The binder covered a surface of lymphocyte antigen 86 from Clupeoidei made up of several strands, rich in leucine and aromatic side chains, and a neighbouring short helical segment. It was a 67-residue minibinder, largely helical but with a strand of its own. Every structure described here, and every gain, loss or absence of effect, is an estimate from computation rather than a measurement.

Target sequence: MALLFMSQAVLLFKATAEQVRWPEHVLCNSPNFQLSYVSCDPFQDVGLTLNPCPDLHSVQVNSSLSLVLNHSIEELYLSLDLIHGDQKPIHYDDSLCLSHLPRFTFCGRRKGELVNHDWPLKIKAIRYIKGQFNAEIRLVNQDGHQIACANVSLNKG

Starting binder sequence: MSDEEEEALYAILLIPISFFSGDDFENATVTYGDNVMRPVEVLRKAARELGEDDEIARYLLERLRRR

Predicted structure:
């Protein structure tokens, strides 16, 4: 009985330790702007880039998303939870792909296809943001399947 | 909701608004505590609370107008 419980605990510990150990990706590491992310999807990493890193004089940046779809995205929903300091969390929901209103060229892609999408951002408001922010960003399709998950950390001086 | 909490909410909303290019908030919602709101309503209120001479308020109003 005790050996059975110990072996079950070891298996659970091993599965937990192996499941969520994606590398931390540092997007920006300047003295006044530090941005990094870790995939929170247990089955895949996600590629995000930002170039150049924003500063007080450079508010236009190119961002990119790269991932291989584990599920189709006829519809795609964004869920974002944001925490700043000791404030109550903010939850933001949006629809990125609807079957009759696709906002992006990758809307409607199927399982196994690559999404590699670049878009310019105007991060003008970032110059007025200060402090530590943590966010969890999830993408979910029409069937409730998770497409991507990222935990993001931003520190702005 | 206190004025301080409301002001903090407006500042935090600037992050998702800055990252998404479409400017289409028609299907977007914001939840803070028990409050469920539309992003454009929060941004308009923030612009009024910050004042017409504030740089953030002018930026927010510009974003809302370019729709």
């Amino acid at each position: 009985m005790a050996l059975l419980f110990m072996s079950q605990a070891v298996l659970l510990f091993k599965a937990t330790a192996e499941q969520v150990r994606w590398p931390e990706h540092v997007l920006c590491n300047s003295p006044n702007f530090q941005l990094s992310y870790v995939s929170c999807d247990p089955f895949q990493d996600v590629g995000l880039t930002l170039n150049p890193c924003p500063d007080l004089h450079s508010v236009q940046v190119n961002s990119s998303l790269s991932l291989v779809l584990n599920h189709s995205i006829e519809e795609l929903y964004l869920s974002l939870d944001l925490i700043h300091g000791d404030q109550k969390p903010i939850h933001y929901d949006d629809s990125l792909c609807l079957s009759h209103l696709p906002r992006f060229t990758f809307c409607g892609r199927r399982k196994g296809e690559l999404v590699n999408h670049d878009w310019p951002l105007k991060i003008k408001a970032i110059r007025y943001i200060k402090g530590q922010f943590n966010a969890e960003i999830r993408l979910v399709n029409q069937d409730g399947h998770q497409i991507a998950c990222a935990n993001v950390s931003l520190n702005k001086g | 909701m206190s004025d301080e909490e409301e002001e903090a909410l407006y500042a935090i909303l600037l992050i998702p608004i800055s990252f998404f290019s479409g400017d289409d908030f028609e299907n977007a919602t914001v939840t803070y505590g028990d409050n469920v709101m539309r992003p454009v309503e929060v941004l308009r209120k923030a612009a009024r609370e910050l004042g017409e001479d504030d740089e953030i308020a002018r930026y927010l109003l510009e974003r809302l107008r370019r729709r």

At the outset, the binder's first helix lay against nonpolar target residues, its strand paired with the target's His91 to Asp93, and its third helix rested on the target's helical segment. Each mutant was built from, and compared with, the best design so far, called the incumbent.

N27M+V30H+R66Q altered the binder's Asn27, which grazed the target around Asp94, Val30, which packed against target Tyr92, and Arg66, which had no stable contact. The mutant was predicted to diminish binding sharply, and no reliable complex emerged. A polar imidazole may have suited Tyr92 less well than valine did, although the changes could not be separated.

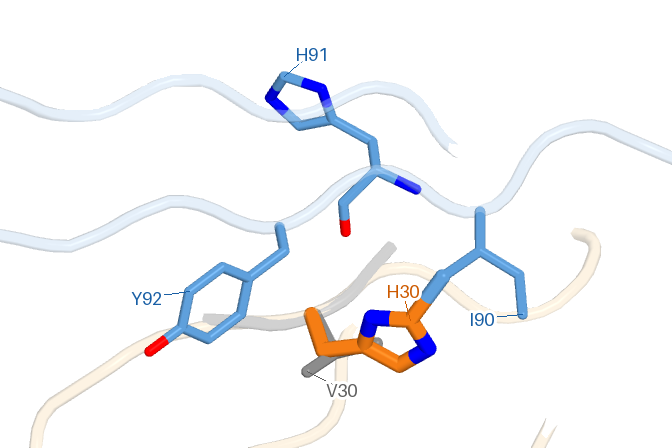
V30H is shown beside target Ile90, His91 and Tyr92, with the old side chain in gray, the new one in orange and target residues in blue. In every panel, a dashed line is a polar contact in that particular model; some don't hold up in repeat predictions, and the text doesn't count them.

In I15D+A28P, the binder gave up Ile15, which touched target Ile129, and Ala28, a loop residue against target Tyr92 and Asp94. This was expected to hurt badly, and the binder's position became uncertain. Proline could have distorted the approach to the pairing strand, but neither change was tested alone.

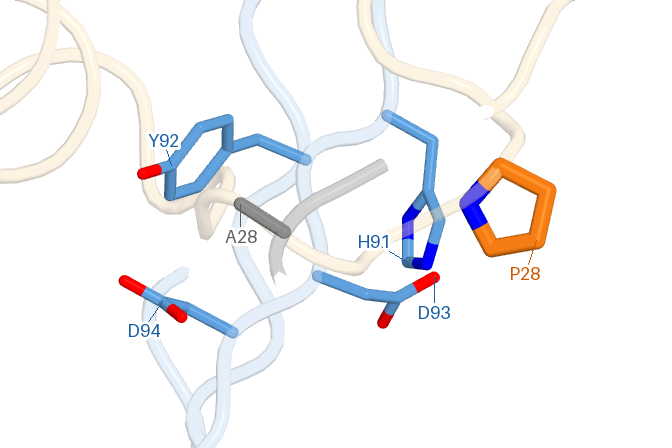
A28P, overlaid on the earlier pose, is shown with target His91 to Asp94.

E5K reversed a charge in the binder's first helix, where Glu5 had no lasting contact. It was predicted to be neutral. Lys5 gained a backbone hydrogen bond with target Gln87 while binder Tyr59 lost touch with target Ala125, suggesting a peripheral site with little to offer. The incumbent stayed.

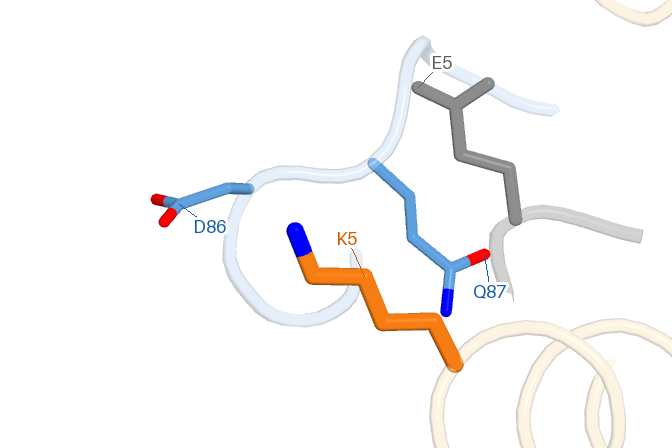
E5K is shown near target Asp86 and Gln87, with the old binder overlaid on the new pose.

A28Q+P39D replaced the binder's Ala28, against target Tyr92 and Asp94, and Pro39, a second-helix residue that only brushed Tyr92. The pair was predicted to be strongly deleterious, leaving no dependable pose. Glutamine may have been too large for the space, or aspartate unwelcome near the ring.

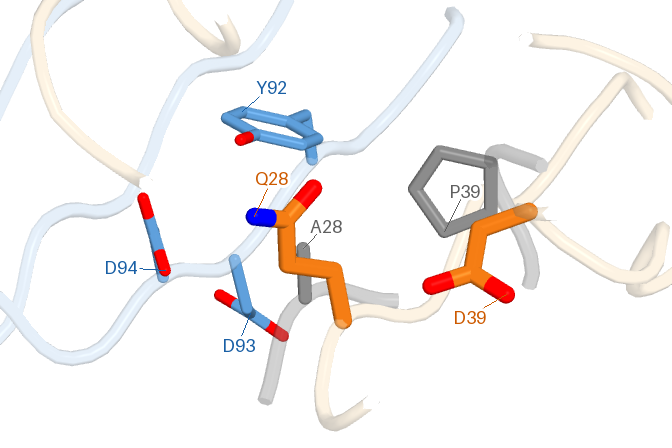
A28Q+P39D is shown with target Tyr92, Asp93 and Asp94.

I15A+V30H changed the binder residues that packed against target Ile129 and Tyr92, respectively. A large loss of binding was predicted, and the complex could not be modelled with confidence. This second setback with His30 supported a preference for a nonpolar residue there, though shortening Ile15 may also have contributed.

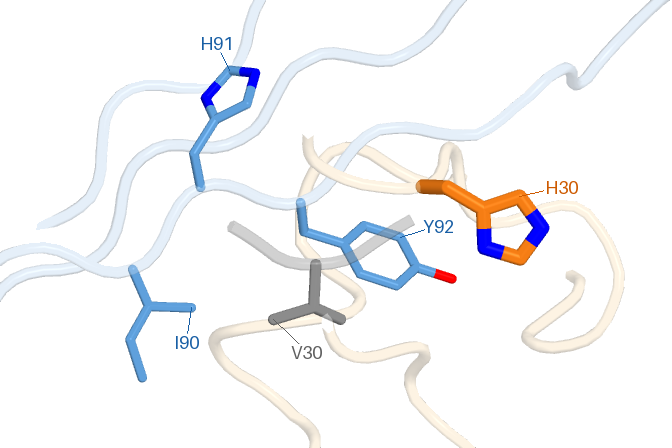
V30H, overlaid on the earlier pose, is shown with target Ile90, His91 and Tyr92.

F20V shrank the binder's Phe20, a first-helix residue that reached target Leu78. Predicted binding was essentially unchanged. Val20 no longer reached Leu78 and merely skimmed target Arg103, so the ring appeared dispensable in this design. The change was not kept.

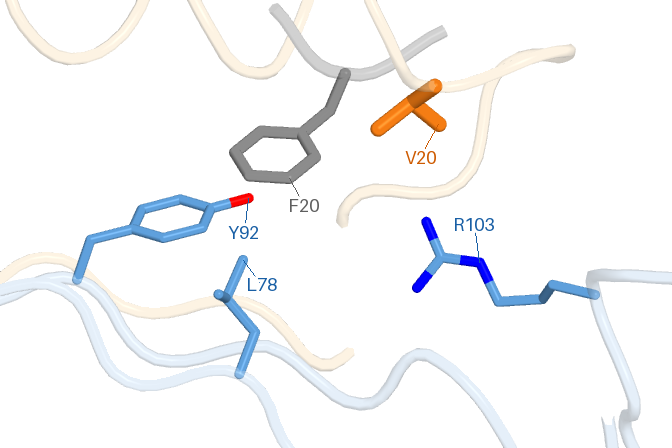
F20V is shown among target Leu78, Tyr92 and Arg103.

S21Y+A28H+I56V involved the binder's Ser21, which had no regular partner, Ala28, beside target Tyr92 and Asp94, and Ile56, against target Tyr128. The combination was expected to hurt severely and gave no credible placement. Crowding at position 28 was again plausible, though the tyrosine added bulk too.

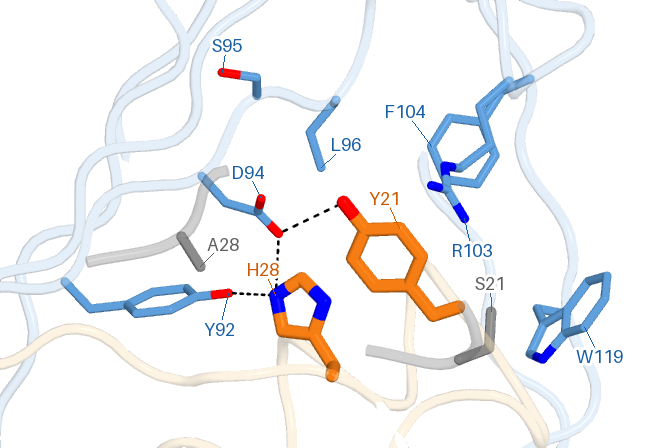
S21Y+A28H is shown near target Tyr92, Asp94, Leu96 and Arg103.

I12G+L14Q+A28E removed the binder side chains that met target Leu82 and Ile90 (Ile12), Ala125 (Leu14), and Tyr92 and Asp94 (Ala28). It was predicted to diminish binding greatly, with no well-defined complex. Any of them could have been responsible: glycine loosens a helix, glutamine is polar, and glutamate would have approached an aspartate.

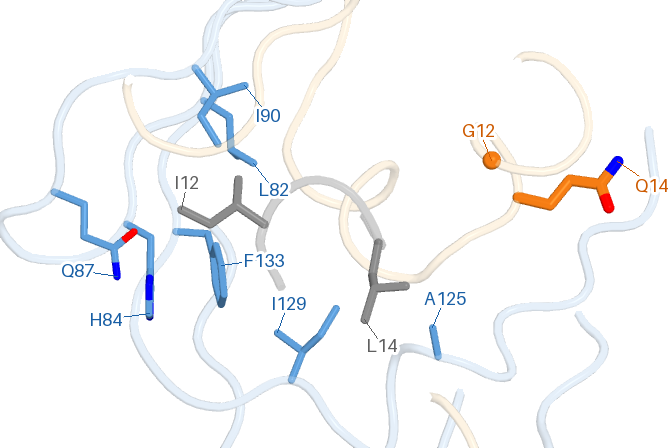
I12G+L14Q, overlaid on the earlier pose, is shown with target Leu82, Ile90, Ala125 and Ile129.

I15D+P16I+G33Q changed the binder's Ile15, against target Ile129, Pro16, against target Tyr92, and Gly33, a loop residue without steady contacts. This mutant was predicted to boost binding and became the incumbent. The pose shifted: Asp15 packed against target Ile123 and Lys124 and hydrogen-bonded to the backbone of Lys124 and Ala125, while Ile16 reached Leu80 as well as Tyr92. Gln33 remained unengaged. Binder Ala8 and Ala11 settled onto target Tyr128, although Ile12, Leu14 and Tyr32 each lost a partner.

Aspartate is well suited to accepting hydrogen bonds from backbone amides at the start of a helix, and removing proline probably made the binder's own helix more regular. Credit could not be divided, but the earlier setback with I15D now pointed toward A28P, or toward a need to replace Pro16 as well.

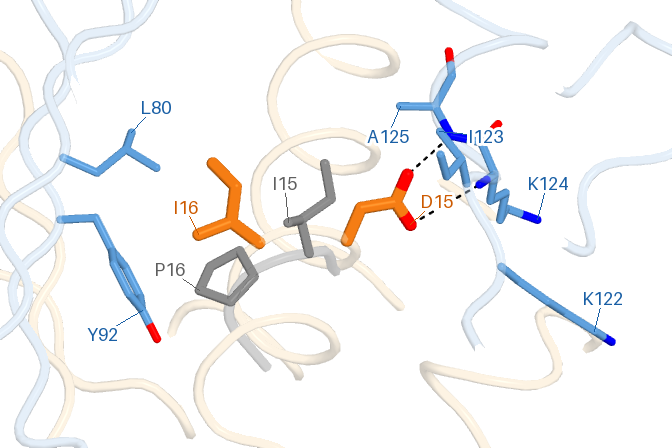
I15D+P16I is shown with target Leu80, Tyr92 and Lys122 to Ala125, with the old binder overlaid on the new pose.

A8R+I17L altered the binder's Ala8, now against target Tyr128, and Ile17, in marginal contact with target Tyr92. It was predicted to be deleterious. Leu17 packed against Leu80 and Tyr92, but Arg8 found no stable partner and the pose moved, separating binder Ala11 from Ala125 and Tyr128. Despite fresh contacts elsewhere, the long arginine may have spoiled a close fit between helices.

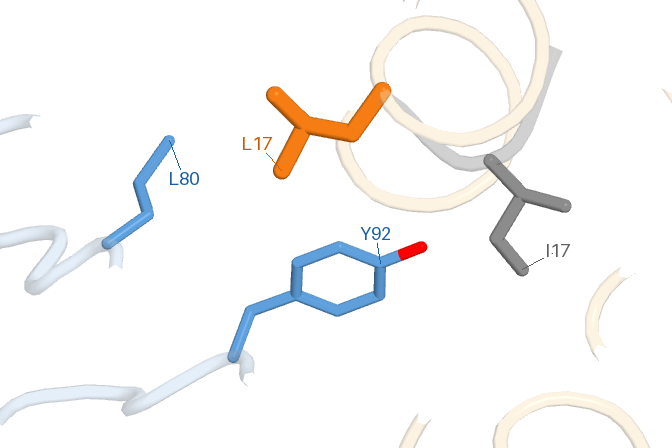
I17L is shown beside target Leu80 and Tyr92.

A28Q+D54G replaced the binder's Ala28, still against target Tyr92 and Asp94, and Asp54, a loop residue in a salt bridge with target Lys124. A steep fall in binding was predicted, and no pose could be trusted. Every replacement of Ala28 had now accompanied this result, suggesting tight space, although losing the salt bridge may have added to it.

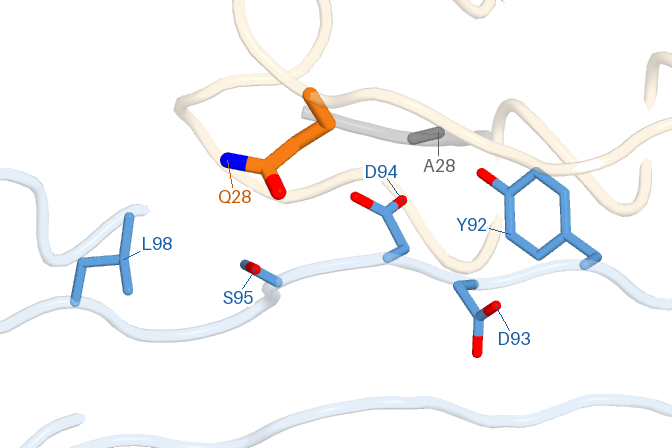
A28Q, overlaid on the earlier pose, is shown with target Tyr92 to Ser95 and Leu98.

D24E+Y32E changed the binder's Asp24, which lightly touched target Arg103, and Tyr32, a strand residue packed against target Ile90. The mutant was expected to hurt considerably and could not be placed reliably. Exchanging an aromatic ring for a carboxylate beside isoleucine seemed a likelier cause than lengthening an acid.

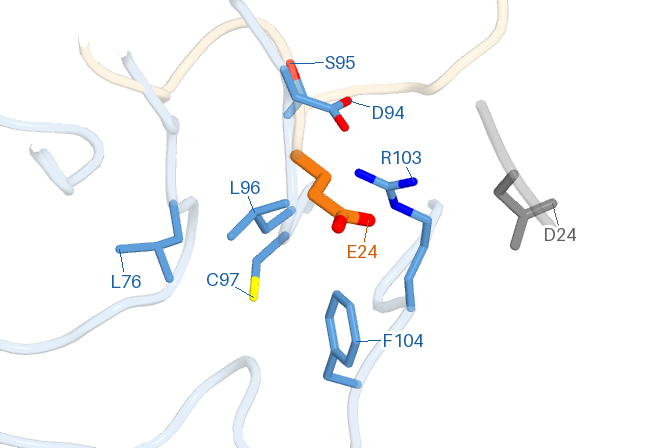
D24E, overlaid on the earlier pose, is shown near target Asp94, Leu96 and Arg103.

S21Y+T31S+D54Q touched three polar links: binder Ser21 had a backbone hydrogen bond with target Arg103, Thr31 paired with target His91, and Asp54 bridged to target Lys124. It was predicted to diminish binding. Ser31 preserved the backbone pairing, but Tyr21 only grazed Arg103 and Gln54 had no steady contact. Those lost links probably mattered, as might serine's weaker preference for strands.

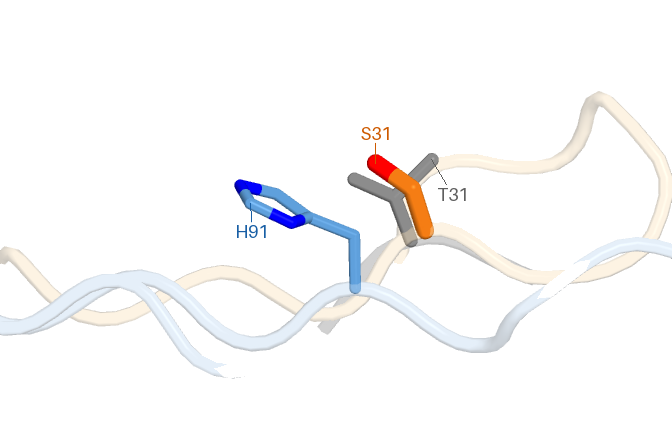
T31S is shown opposite target His91.

T29R changed the binder's Thr29, whose backbone paired with that of target Asp93. The single change was predicted to be beneficial and was carried forward. Arg29 kept the pairing, while binder Asp15 gained packing against target Ala125 and Asn27 against Ser95. No salt bridge appeared, but a positive charge near Asp93 and Asp94 may have been favorable.

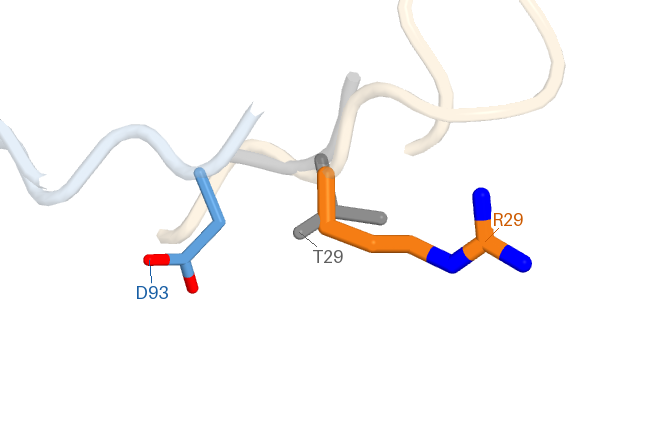
T29R is shown opposite target Asp93.

L9A+F20Y+R29Y replaced the binder's Leu9, against target Pro89 and Ile90, Phe20, now among Leu78, Tyr92 and Leu96 with a backbone hydrogen bond to Arg103, and Arg29, paired with Asp93. It was predicted to be highly deleterious, and no convincing complex formed. Lost packing, a hydroxyl among leucines and removal of the positive charge were all possible causes.

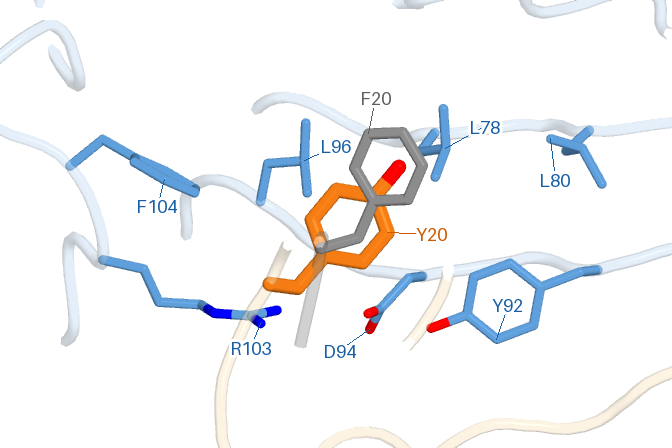
F20Y is shown among target Leu78, Tyr92, Leu96 and Arg103.

L9F+R29E+D53Q again changed the binder's Leu9, against target Pro89 and Ile90, and Arg29, opposite Asp93, along with Asp53, which lacked a stable contact. Binding was predicted to diminish markedly. Phe9 packed against target Leu82, His84, Ile90 and Phe133, and Gln53 stayed free. Glu29 kept the backbone pairing but brought negative charge close to Asp93. Repulsion was the likeliest explanation, consistent with the predicted benefit of arginine.

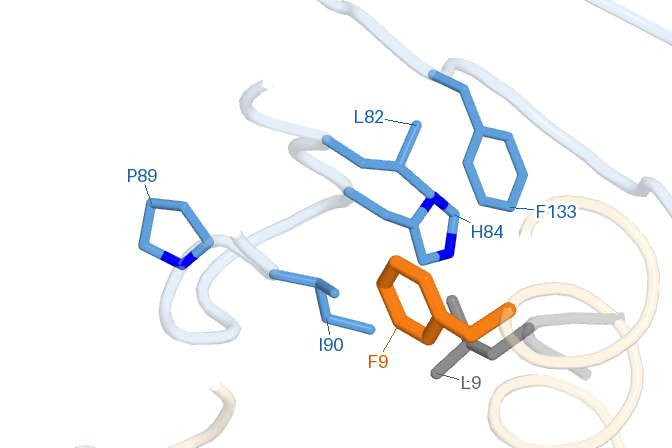
L9F is shown with target Leu82, His84, Pro89, Ile90 and Phe133.

D15H+V30I altered the binder's Asp15, hydrogen-bonded to the backbone of target Lys124 and Ala125, and Val30, against target Tyr92. The pair was predicted to be neutral and was not adopted. His15 retained the packing and the bond to Lys124, though not the bond to Ala125, and Ile30 still met Tyr92. Each replacement seemed to preserve enough of the original chemistry, while gains and losses elsewhere may have balanced.

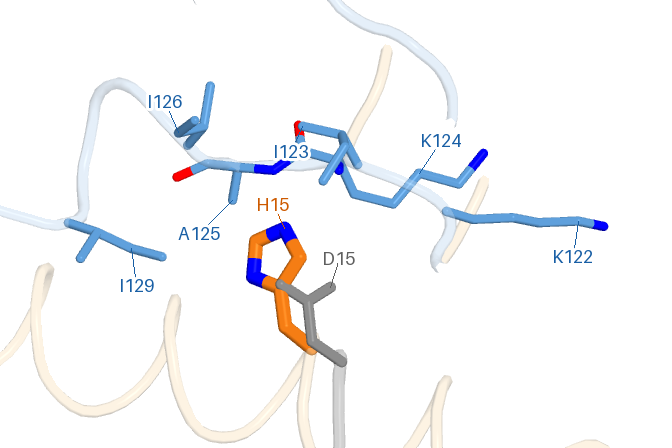
D15H is shown beside target Lys122 to Ile126 and Ile129.

I16F+L50M changed the binder's Ile16, against target Leu80 and Tyr92, and Leu50, a second-helix residue against target Tyr128. It was expected to hurt. Yet Phe16 kept both partners and extended to target Ala135 and Ile137, and Met50 still touched Tyr128. The contacts did not explain the loss.

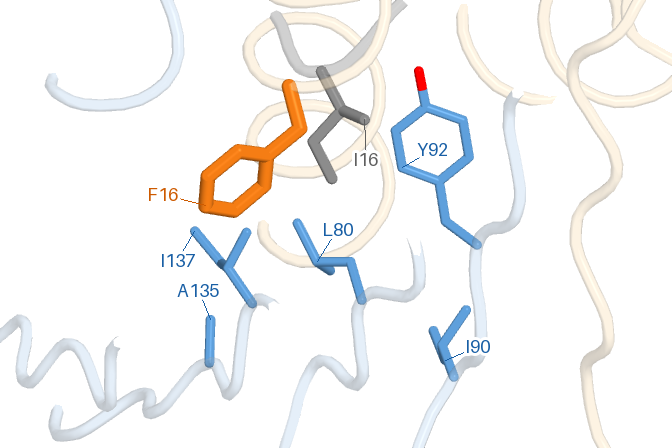
I16F is shown among target Leu80, Tyr92, Ala135 and Ile137.

I56V+Y59M modified the binder's third helix, where Ile56 packed against target Lys124 and Tyr59 no longer had a steady contact. The mutant was expected to help, and it replaced the incumbent. Val56 met target Tyr128, Met59 packed against Lys124 and Tyr128, and binder Glu55 gained a salt bridge with Arg127 and a hydrogen bond with Tyr128. Binder Glu7 also reached Tyr128, while Leu50 left it and Asp15 lost its packing against Ala125. A smaller residue and a more flexible one may together have seated the helix better.

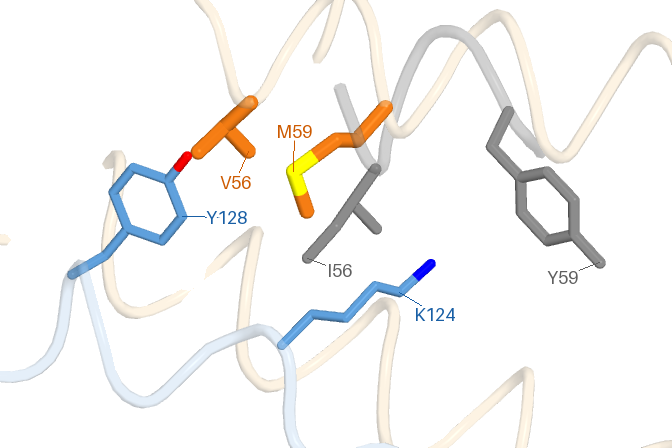
I56V+Y59M is shown with target Lys124 and Tyr128, with the old binder overlaid on the new pose.

This was the best design overall. It carried I15D+P16I+T29R+G33Q+I56V+Y59M, had a confidently modelled interface, and was predicted to bind far better than the starting binder.

Final binder sequence: MSDEEEEALYAILLDIISFFSGDDFENARVTYQDNVMRPVEVLRKAARELGEDDEVARMLLERLRRR

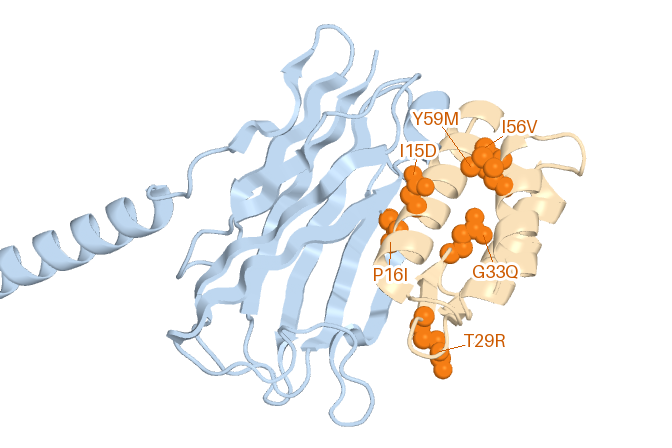
The whole final complex is shown with the target in pale blue, the binder in pale orange and the side chains that differ from the start as orange spheres.

The predictions favored a binder that held this target in three places. Along the target's His91 to Asp93, they favored backbone pairing through binder positions 29 and 31, with arginine at 29, alanine at 28, valine or isoleucine at 30, and tyrosine at 32 against Ile90. Over the nonpolar surface of target Leu78, Leu80, Leu82, Ile90 and Tyr92, they favored aliphatic residues at binder positions 9, 12 and 16, whereas the ring at 20 was optional in the starting design. At the target's helical segment, they favored a hydrogen-bonding residue at 15, alanines at 8 and 11, glutamate at 55, and valine and methionine at 56 and 59 around Tyr128.

Mutants with anything other than alanine at 28, histidine at 30, an acid at 29 or 32, or a replacement for Asp54 all fared worse in the predictions, as did added bulk at 8 or 16. Because those changes always came with others, they remained grounds for caution rather than isolated effects.